# Tuning a minibinder against a GIY-YIG domain protein

The target was a GIY-YIG domain-containing protein from the Microgenomates group, and the starting design was a helical minibinder of 90 residues.

Target: MNKQWFVYVAKCKDNSLYTGITTNPKRRERQHNNLNGAKSVRGKLPVKIIYTERYPSQQEAAKRESTIKSWKREYKLKLVQRKLVKR

Starting design: MSPREAKEEFKSMLENAPNKQHLIDAFLDYVADLAENGHISEERGLRIMRRFVRIADKVSSRKMRRVFRKLAKSPAEDLGALDDALDELQ

Structure prediction before any mutation:
């Protein structure tokens, strides 16, 4: 089993940021966007993943996810911009 | 991916889930895996995921984990167990 894990940051319609983990960022983005028919969905769609990091395990990704979730928005945006600038 | 392999991955994700959001993600990925590999239709998979999302906020982490553990133990080919799990969460 090939279990590459990703921590991701997604930008929501209301410009809020969502952090999660997944083995498949493109599928997770589609899931967020395709599940929008329910009343509770959610004035936050569509979402776009704007940042990812790779990890070899669910546990390591979850630890990083927790760290990023604790940050204020401006720090999450610095993470995204620093990654783009550093290409 | 076989139904058995998908269920083993689901079980692993449940065991490593630190909170309710990770339980939610595990179930959505399990249903998505089944649909992408032709074990349930895309339409049925989407319907199951939408039904689940509508009720997930109202289900405690402990109840969700209990029900999903039961789902993970069911025979991998018993795909009606997906609906049974949602019925139990409701």
């Amino acid at each position: 089993m090939n279990k590459q894990w990703f921590v991701y940051v997604a930008k929501c319609k209301d410009n809020s940021l969502y952090t999660g983990i997944t083995t498949n960022p493109k599928r997770r983005e589609r899931q967020h966007n395709n599940l929008n028919g329910a009343k509770s969905v959610r004035g936050k769609l569509p979402v776009k993943i704007i940042y990812t990091e790779r990890y070899p395990s669910q546990q390591e990704a979850a630890k990083r996810e927790s760290t990023i979730k604790s940050w204020k928005r401006e720090y999450k945006l610095k993470l995204v911009q620093r990654k783009l600038v550093k290409r | 991916m076989s139904p058995r392999e998908a269920k083993e991955e689901f079980k692993s994700m449940l065991e490593n889930a630190p909170n309710k959001q990770h339980l939610i993600d595990a179930f959505l990925d399990y249903v998505a895996d089944l649909a992408e590999n032709g074990h349930i239709s895309e339409e049925r998979g989407l319907r199951i995921m939408r039904r689940f999302v509508r009720i997930a906020d109202k289900v405690s982490s402990r109840k969700m984990r209990r029900v999903f553990r039961k789902l993970a133990k069911s025979p991998a080919e018993d795909l009606g167990a997906l609906d049974d799990a949602l019925d139990e969460l409701q």

Helix 2 of the binder supplied most of the contacts. Its acidic residues D25, D29, D33 and E36 formed salt bridges along the target's R27 and R28, while its H22 rested against the target's I21 and hydrogen-bonded to E65. From helix 1, the binder's E9, M13 and N16 reached the target's K3, W5 and Q58, respectively. Helix 3 laid M49 and V53 against the target's L35.

All structures and outcomes here are computer predictions, untested by experiment. Each design added mutations to the best binder so far, the baseline, and was compared with it.

## 1. H22E

The sequence containing H22E was predicted to bind far more loosely than the baseline. In helix 2, the histidine had offered a ring to the target's I21 and a hydrogen bond to E65. With glutamate, the binder could not be placed reliably. Losing the ring and setting an acid beside E65 probably both hurt. The baseline stayed.

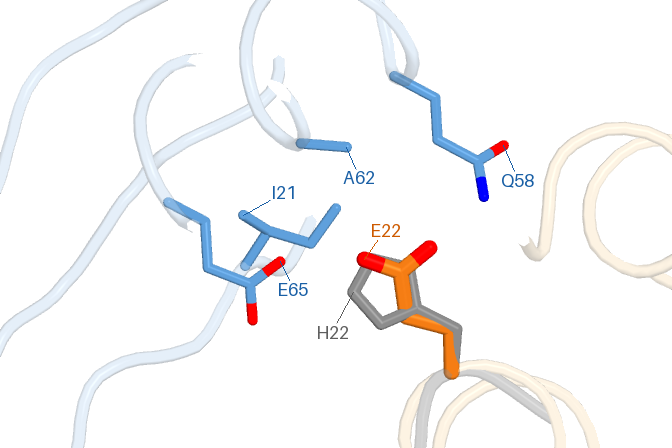
H22E, laid onto the earlier pose near the target's I21 and E65, with the old side chain gray, the new one orange and target residues blue. In every panel, a dashed line is a polar contact in that particular model; the text follows the consensus of the predictions, so the two can differ.

## 2. M49Q/V67T

Predicted binding improved after M49Q/V67T, and this design became the baseline. Glutamine at position 49 in helix 3 lay against the target's L35, just as methionine had. Position 67 in helix 4 had no lasting contact with the target before or after. Both mutations made the binder more polar, but the contacts did not explain the gain or show which was responsible.

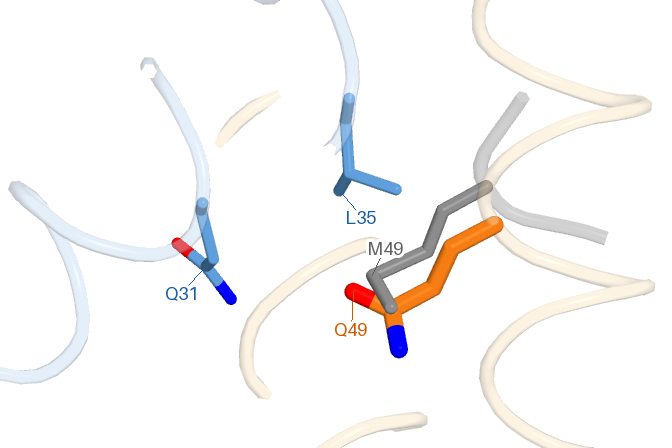
M49Q with the target's Q31 and L35.

## 3. D29E/D33S

D29E/D33S made the binder far less potent in the prediction, and the pair was dropped. In helix 2, D29 had formed salt bridges to the target's R27 and R28 and a hydrogen bond to Q31, while D33 also paired with R27. The variant had no dependable placement on the target. Glutamate kept the charge but pushed it farther out, and serine removed a charge altogether, so either could have upset the network.

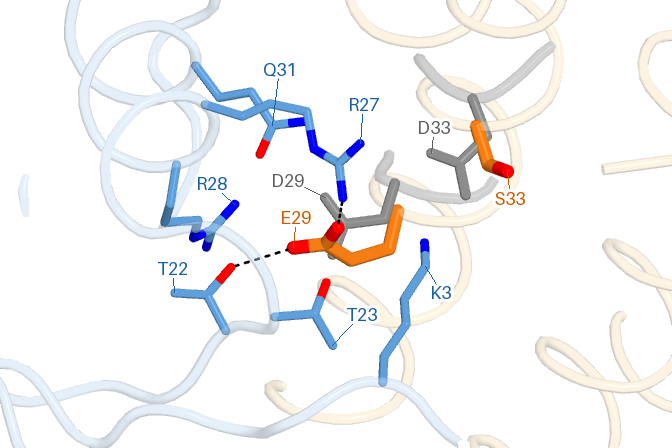
D29E/D33S with target residues including R27, R28 and Q31.

## 4. D33H

Between D33H and the baseline, the predicted advantage went to the baseline. The aspartate's salt bridge to the target's R27 gave way to a histidine that only brushed R27 and K3. Histidine is mostly uncharged at neutral pH, so this lone mutation suggested that a negative charge was useful here.

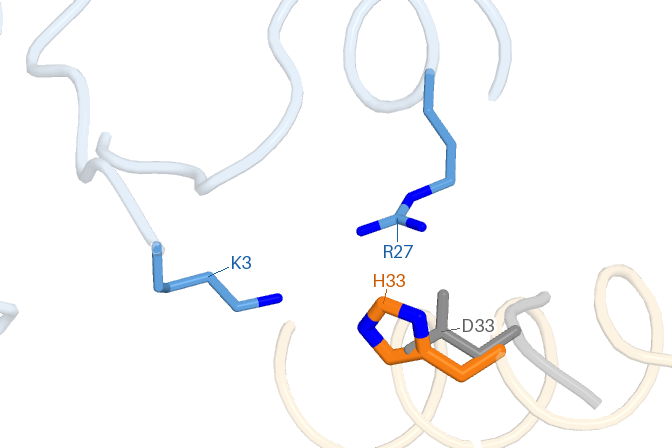
D33H with the target's K3 and R27.

## 5. S12E/H22R/A56R

The sequence containing S12E/H22R/A56R was expected to bind much more loosely and was set aside. The binder's R22 kept histidine's contact with the target's I21 and made a salt bridge to E65, but also came near the positive K69. In helix 1, S12E lost a faint contact with the target's Q58, and in helix 3, A56R gained one with the target's N36.

Elsewhere, the binder's E36 picked up the target's R30, but M13 and N16 lost contacts with the target's W5 and Q58. The new salt bridges apparently could not offset a loosened helix 1, though no single mutation could be blamed.

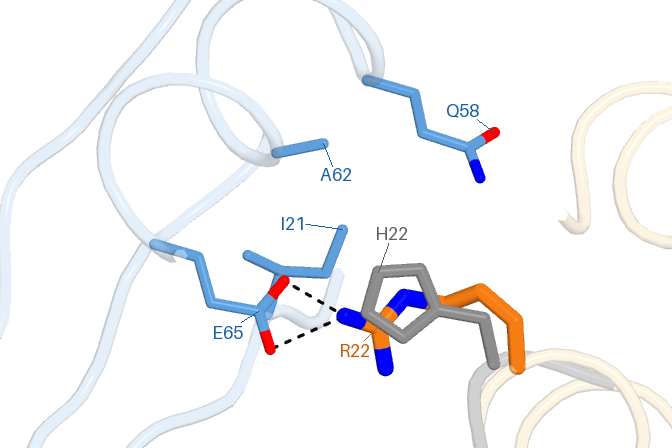
H22R with the target's I21, Q58, A62 and E65.

## 6. M13R/N16G/A32L

Modelled binding deteriorated after M13R/N16G/A32L, so the baseline stood. The binder's R13 still lay against the target's W5, but lacked methionine's backbone hydrogen bond to Q58 and approached the positive R28. N16G reduced contact with the target's Q58 and Q59 to a graze of Q58. In helix 2, leucine reached the target's Q31 as well as R27, while the binder's D29 lost its hydrogen bond to Q31.

Glycine's missing side chain or leucine's added bulk could have been costly, but the three mutations were not separated.

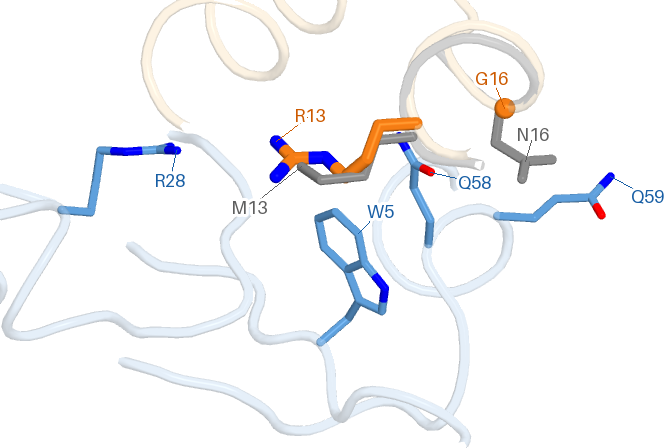
M13R and N16G with the target's W5, R28, Q58 and Q59.

## 7. M13A/E36Q

M13A/E36Q left the binder less potent by prediction and was not kept. Alanine in helix 1 preserved the backbone hydrogen bond to the target's Q58 but was too short to reach W5. In helix 2, E36Q turned a salt bridge with the target's R27 into a neutral hydrogen bond. Each gave up something plausibly useful.

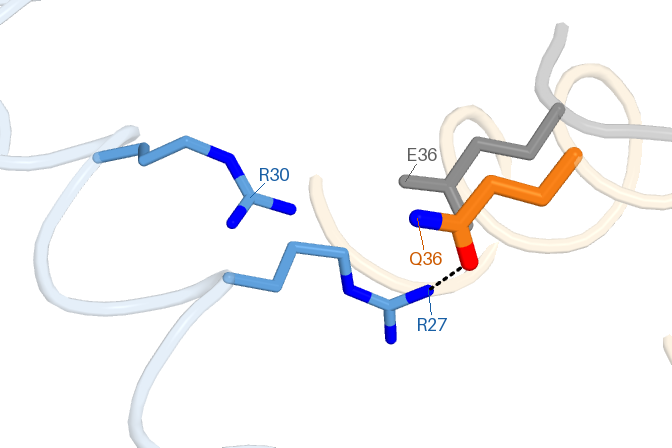
E36Q with the target's R27 and R30.

## 8. Q21F/A32Q/V53L

Against Q21F/A32Q/V53L, the baseline held a large predicted advantage and stayed. The binder's Q21 had touched the target's A38, its A32 had sat against R27, and its V53 had skimmed L35 and R42. All three replacements were larger, and no trustworthy complex emerged. Crowding along helices 2 and 3 was one possible cause.

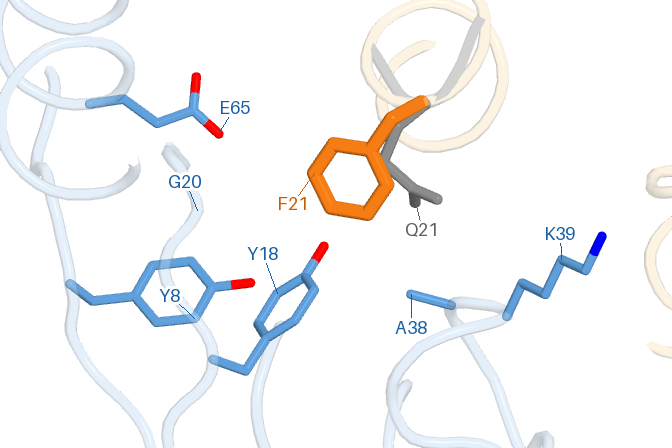
Q21F, laid onto the earlier pose, with target residues including Y18, A38 and E65.

## 9. M1E/M13E/H22Q

The sequence containing M1E/M13E/H22Q was computed to bind far more loosely and was discarded. Yet each new residue kept its predecessor's contacts. The binder's E1 grazed the target's K3, E13 met W5 and Q58, and Q22 touched I21 and hydrogen-bonded to E65.

The contacts did not account for the loss. Chemically, a carboxylate is a poorer partner than methionine for a tryptophan ring, and glutamine is floppier than histidine, so the same contacts may have been worth less.

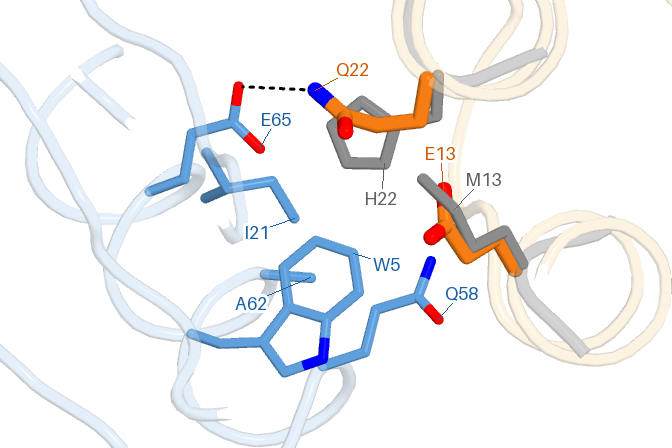
H22Q and M13E with the target's W5, I21, Q58, A62 and E65.

## 10. N19Y

Predicted binding improved after N19Y, which joined the baseline. In the loop between helices 1 and 2, asparagine had made no persistent contact, whereas the longer tyrosine hydrogen-bonded to the target's S66. Meanwhile, the binder's E9 lost a salt bridge to the target's K3, and D29 lost its hydrogen bond to Q31. The tyrosine earned the credit, perhaps through its reach or an effect on the loop's shape.

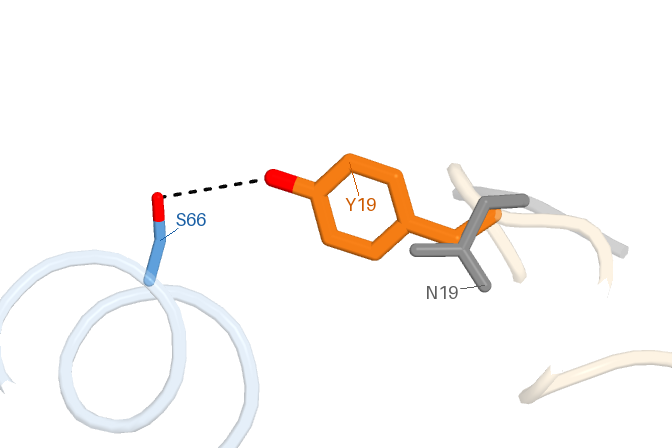
N19Y with the target's S66.

## 11. M13R/Q21R/A56R

M13R/Q21R/A56R made the binder more potent in the model, and all three were carried forward. The binder's R13 kept methionine's contacts with the target's W5 and Q58 and added a hydrogen bond to T23. At position 21, glutamine's faint contacts with the target's Y18 and A38 gave way to an arginine lying along E65 and K69, salt-bridged to the former despite the latter's positive charge. The binder's R56 had no regular partner on the target.

The binder's D29 also regained the target's Q31, and R50 engaged L35 and the backbone of N34, although Y19 lost its bond to S66. The new contacts at 13 and 21 were plausible sources of the gain. M13R had also been in design 6, so its companions evidently mattered.

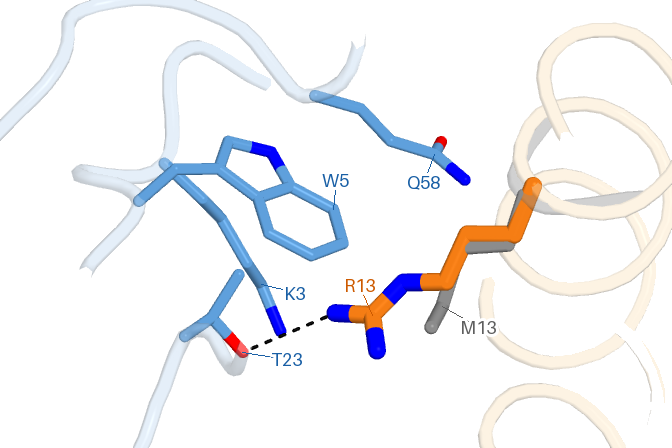
M13R with the target's K3, W5, T23 and Q58.

## 12. R21F/V53I

R21F/V53I against the baseline gave the baseline a wide predicted lead, and neither mutation was kept. The binder's R21 had paired with the target's E65, and V53 had rested on L35. The variant found no convincing position on the target. Phenylalanine cannot form a salt bridge and likely suited this charged patch poorly, but, as in design 8, it came with a larger residue at 53.

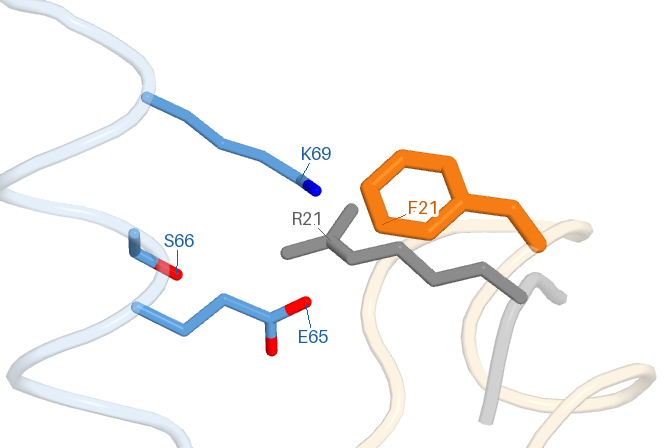
R21F with the target's E65, S66 and K69.

## 13. P18K/D25N/E77D

The sequence containing P18K/D25N/E77D was predicted to bind more loosely, leaving the baseline in place. P18K removed the loop's contact with the target's A62. In helix 2, N25 still touched the target's R28 but lacked the charge for aspartate's salt bridge. The binder's position 77, in a loop, stayed off the interface.

The binder's Y19 regained the target's S66, while R13 drew near the positive R27. Losing the proline or the acid seemed the likeliest cost.

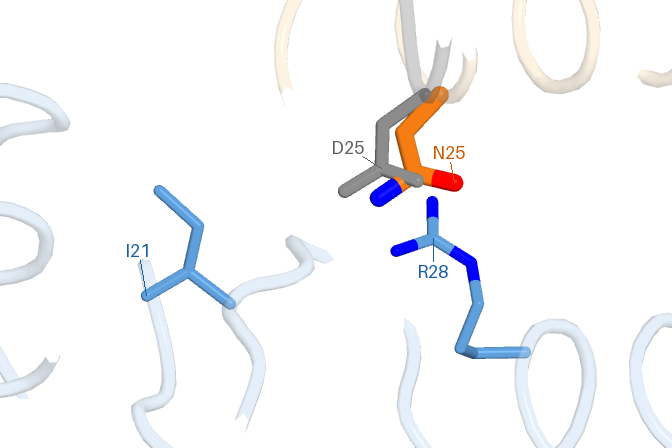
D25N with the target's I21 and R28.

## 14. S12E/E88D

Computed binding remained comparable after S12E/E88D, and the baseline was retained. Position 12 only skimmed the target's Q58 with either side chain, and position 88 in helix 5 stayed clear of the target. The binder's E9 gained a salt bridge to the target's K3, while R13 lost its bond to T23 and N16 lost hold of Q58. These changes may have cancelled out.

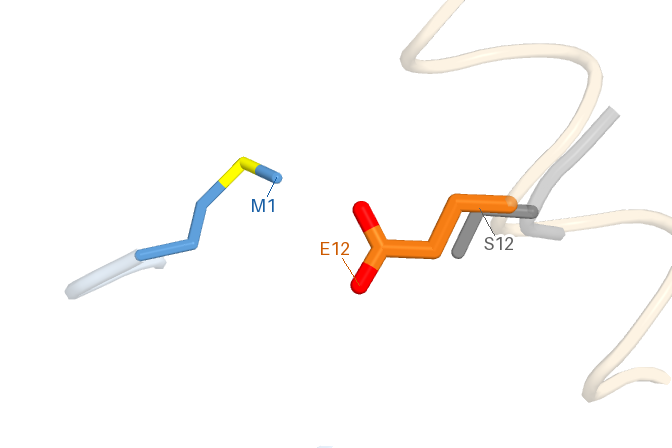
S12E with the target's M1.

## 15. P18A/A32V

P18A/A32V made the binder much less potent according to the prediction, and the pair was rejected. The binder's P18 had rested on the target's A62, and A32 on R27. The variant could not be positioned with any certainty. Alanine may have relaxed a loop that proline held firm, while branched valine, less suited to helices, may have crowded R27.

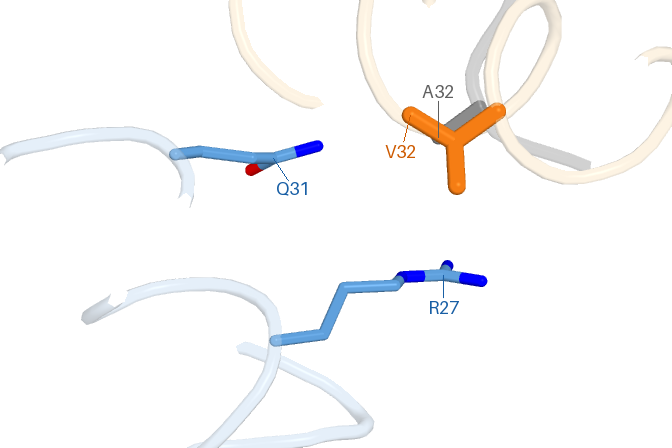
A32V with the target's R27 and Q31.

## 16. R13Q/Y19H

R13Q/Y19H against the baseline was roughly a predicted tie, so nothing was adopted. The binder's Q13 lost arginine's bond to the target's T23, but kept W5 and the backbone bond to Q58, and also leaned against Q58. Y19H gave up a fleeting contact with the target's S66.

Nearby contacts shuffled, with the binder's E36 gaining a salt bridge to the target's R30 and N16 losing its backbone bond to Q58. A long neutral side chain appeared sufficient at 13, and tyrosine replaceable at 19 in this setting.

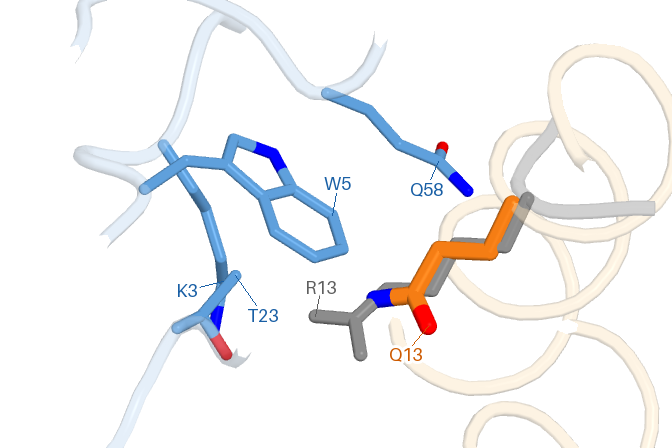
R13Q with the target's K3, W5, T23 and Q58.

## 17. R21K/D25G

The sequence containing R21K/D25G was modelled as binding far more loosely and was dropped. The binder's K21 kept the salt bridge to the target's E65, remained near K69, and added hydrogen bonds to the target's Y18 and the backbone of T19. G25 lost the salt bridge to the target's R28 and nearly all contact with it. Glycine also tends to destabilize helices, which may have compounded the loss.

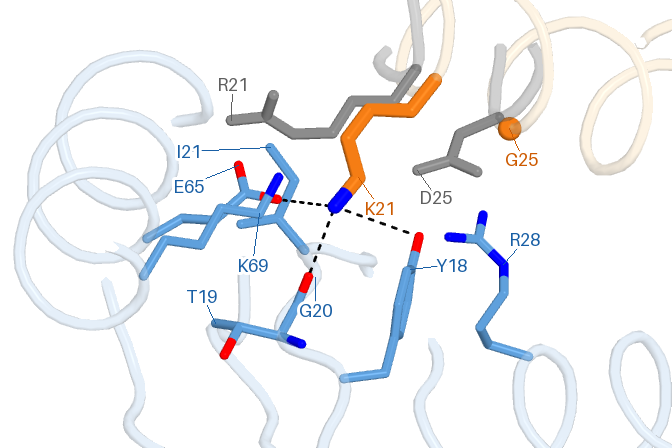
R21K/D25G with target residues including Y18, T19, R28, E65 and K69.

## 18. R21K

Predicted binding remained comparable after R21K alone, and the baseline kept its arginine. Lysine lay less closely along the target's E65 and K69, but preserved the E65 salt bridge and bonded to the backbone of the target's T19. Either positive side chain seemed to serve, which pointed to D25G as the cause of the large loss in design 17.

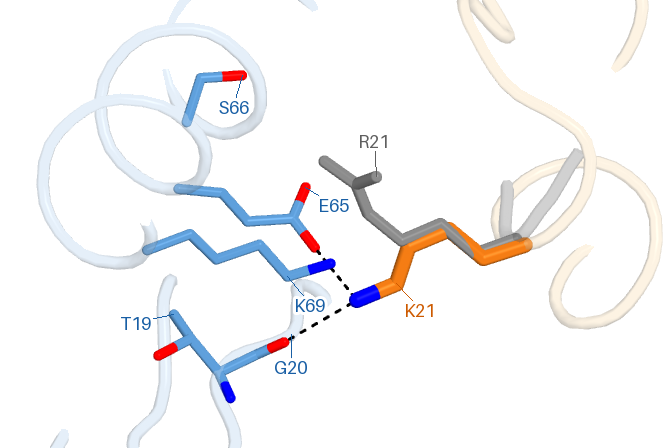
R21K with the target's T19, G20, E65, S66 and K69.

## The final design

The best binder was design 11, carrying M13R/N19Y/Q21R/M49Q/A56R/V67T. It was predicted to bind far better than the start, with a confidently modelled interface.

Final sequence: MSPREAKEEFKSRLENAPYKRHLIDAFLDYVADLAENGHISEERGLRIQRRFVRIRDKVSSRKMRRTFRKLAKSPAEDLGALDDALDELQ

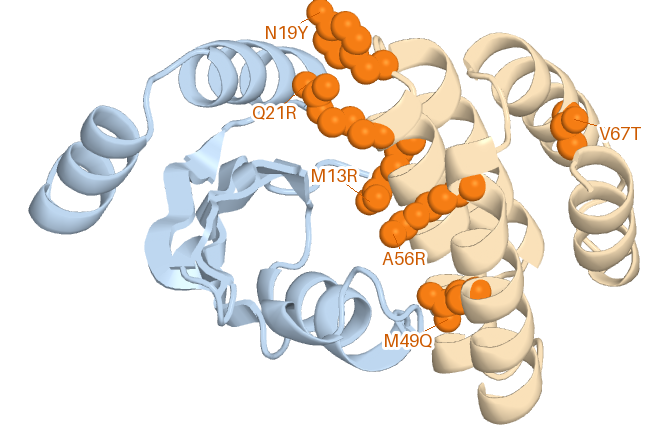
The final complex, with the target pale blue, the binder pale orange and side chains that differ from the start as orange spheres.

## What this target wants

The predictions favored an acidic face on binder helix 2, with D25, D29, D33 and E36 meeting the target's R27 and R28. The evidence was clearest for D25 and D33. Within that face, a small alanine at 32 looked safest, although larger residues were only tried alongside other mutations.

Near the target's E65, the predictions favored arginine or lysine at binder position 21 and histidine at 22. In the preceding loop, the binder's P18 seemed worth keeping. Tyrosine at 19 helped when introduced, though histidine was later tolerated.

At the edges, the preferred designs had a long arginine or glutamine at binder position 13 against the target's W5, with N16 beside Q58. The binder's L28, Q49, R50 and V53 covered the target's L35.

The predictions argued against replacing histidine 22, especially with an acid, and against stripping charge from the binder's acidic face. More tentatively, they disfavored phenylalanine at 21, alanine or glutamate at 13, glycine at 16, and extra bulk at 32 or 53.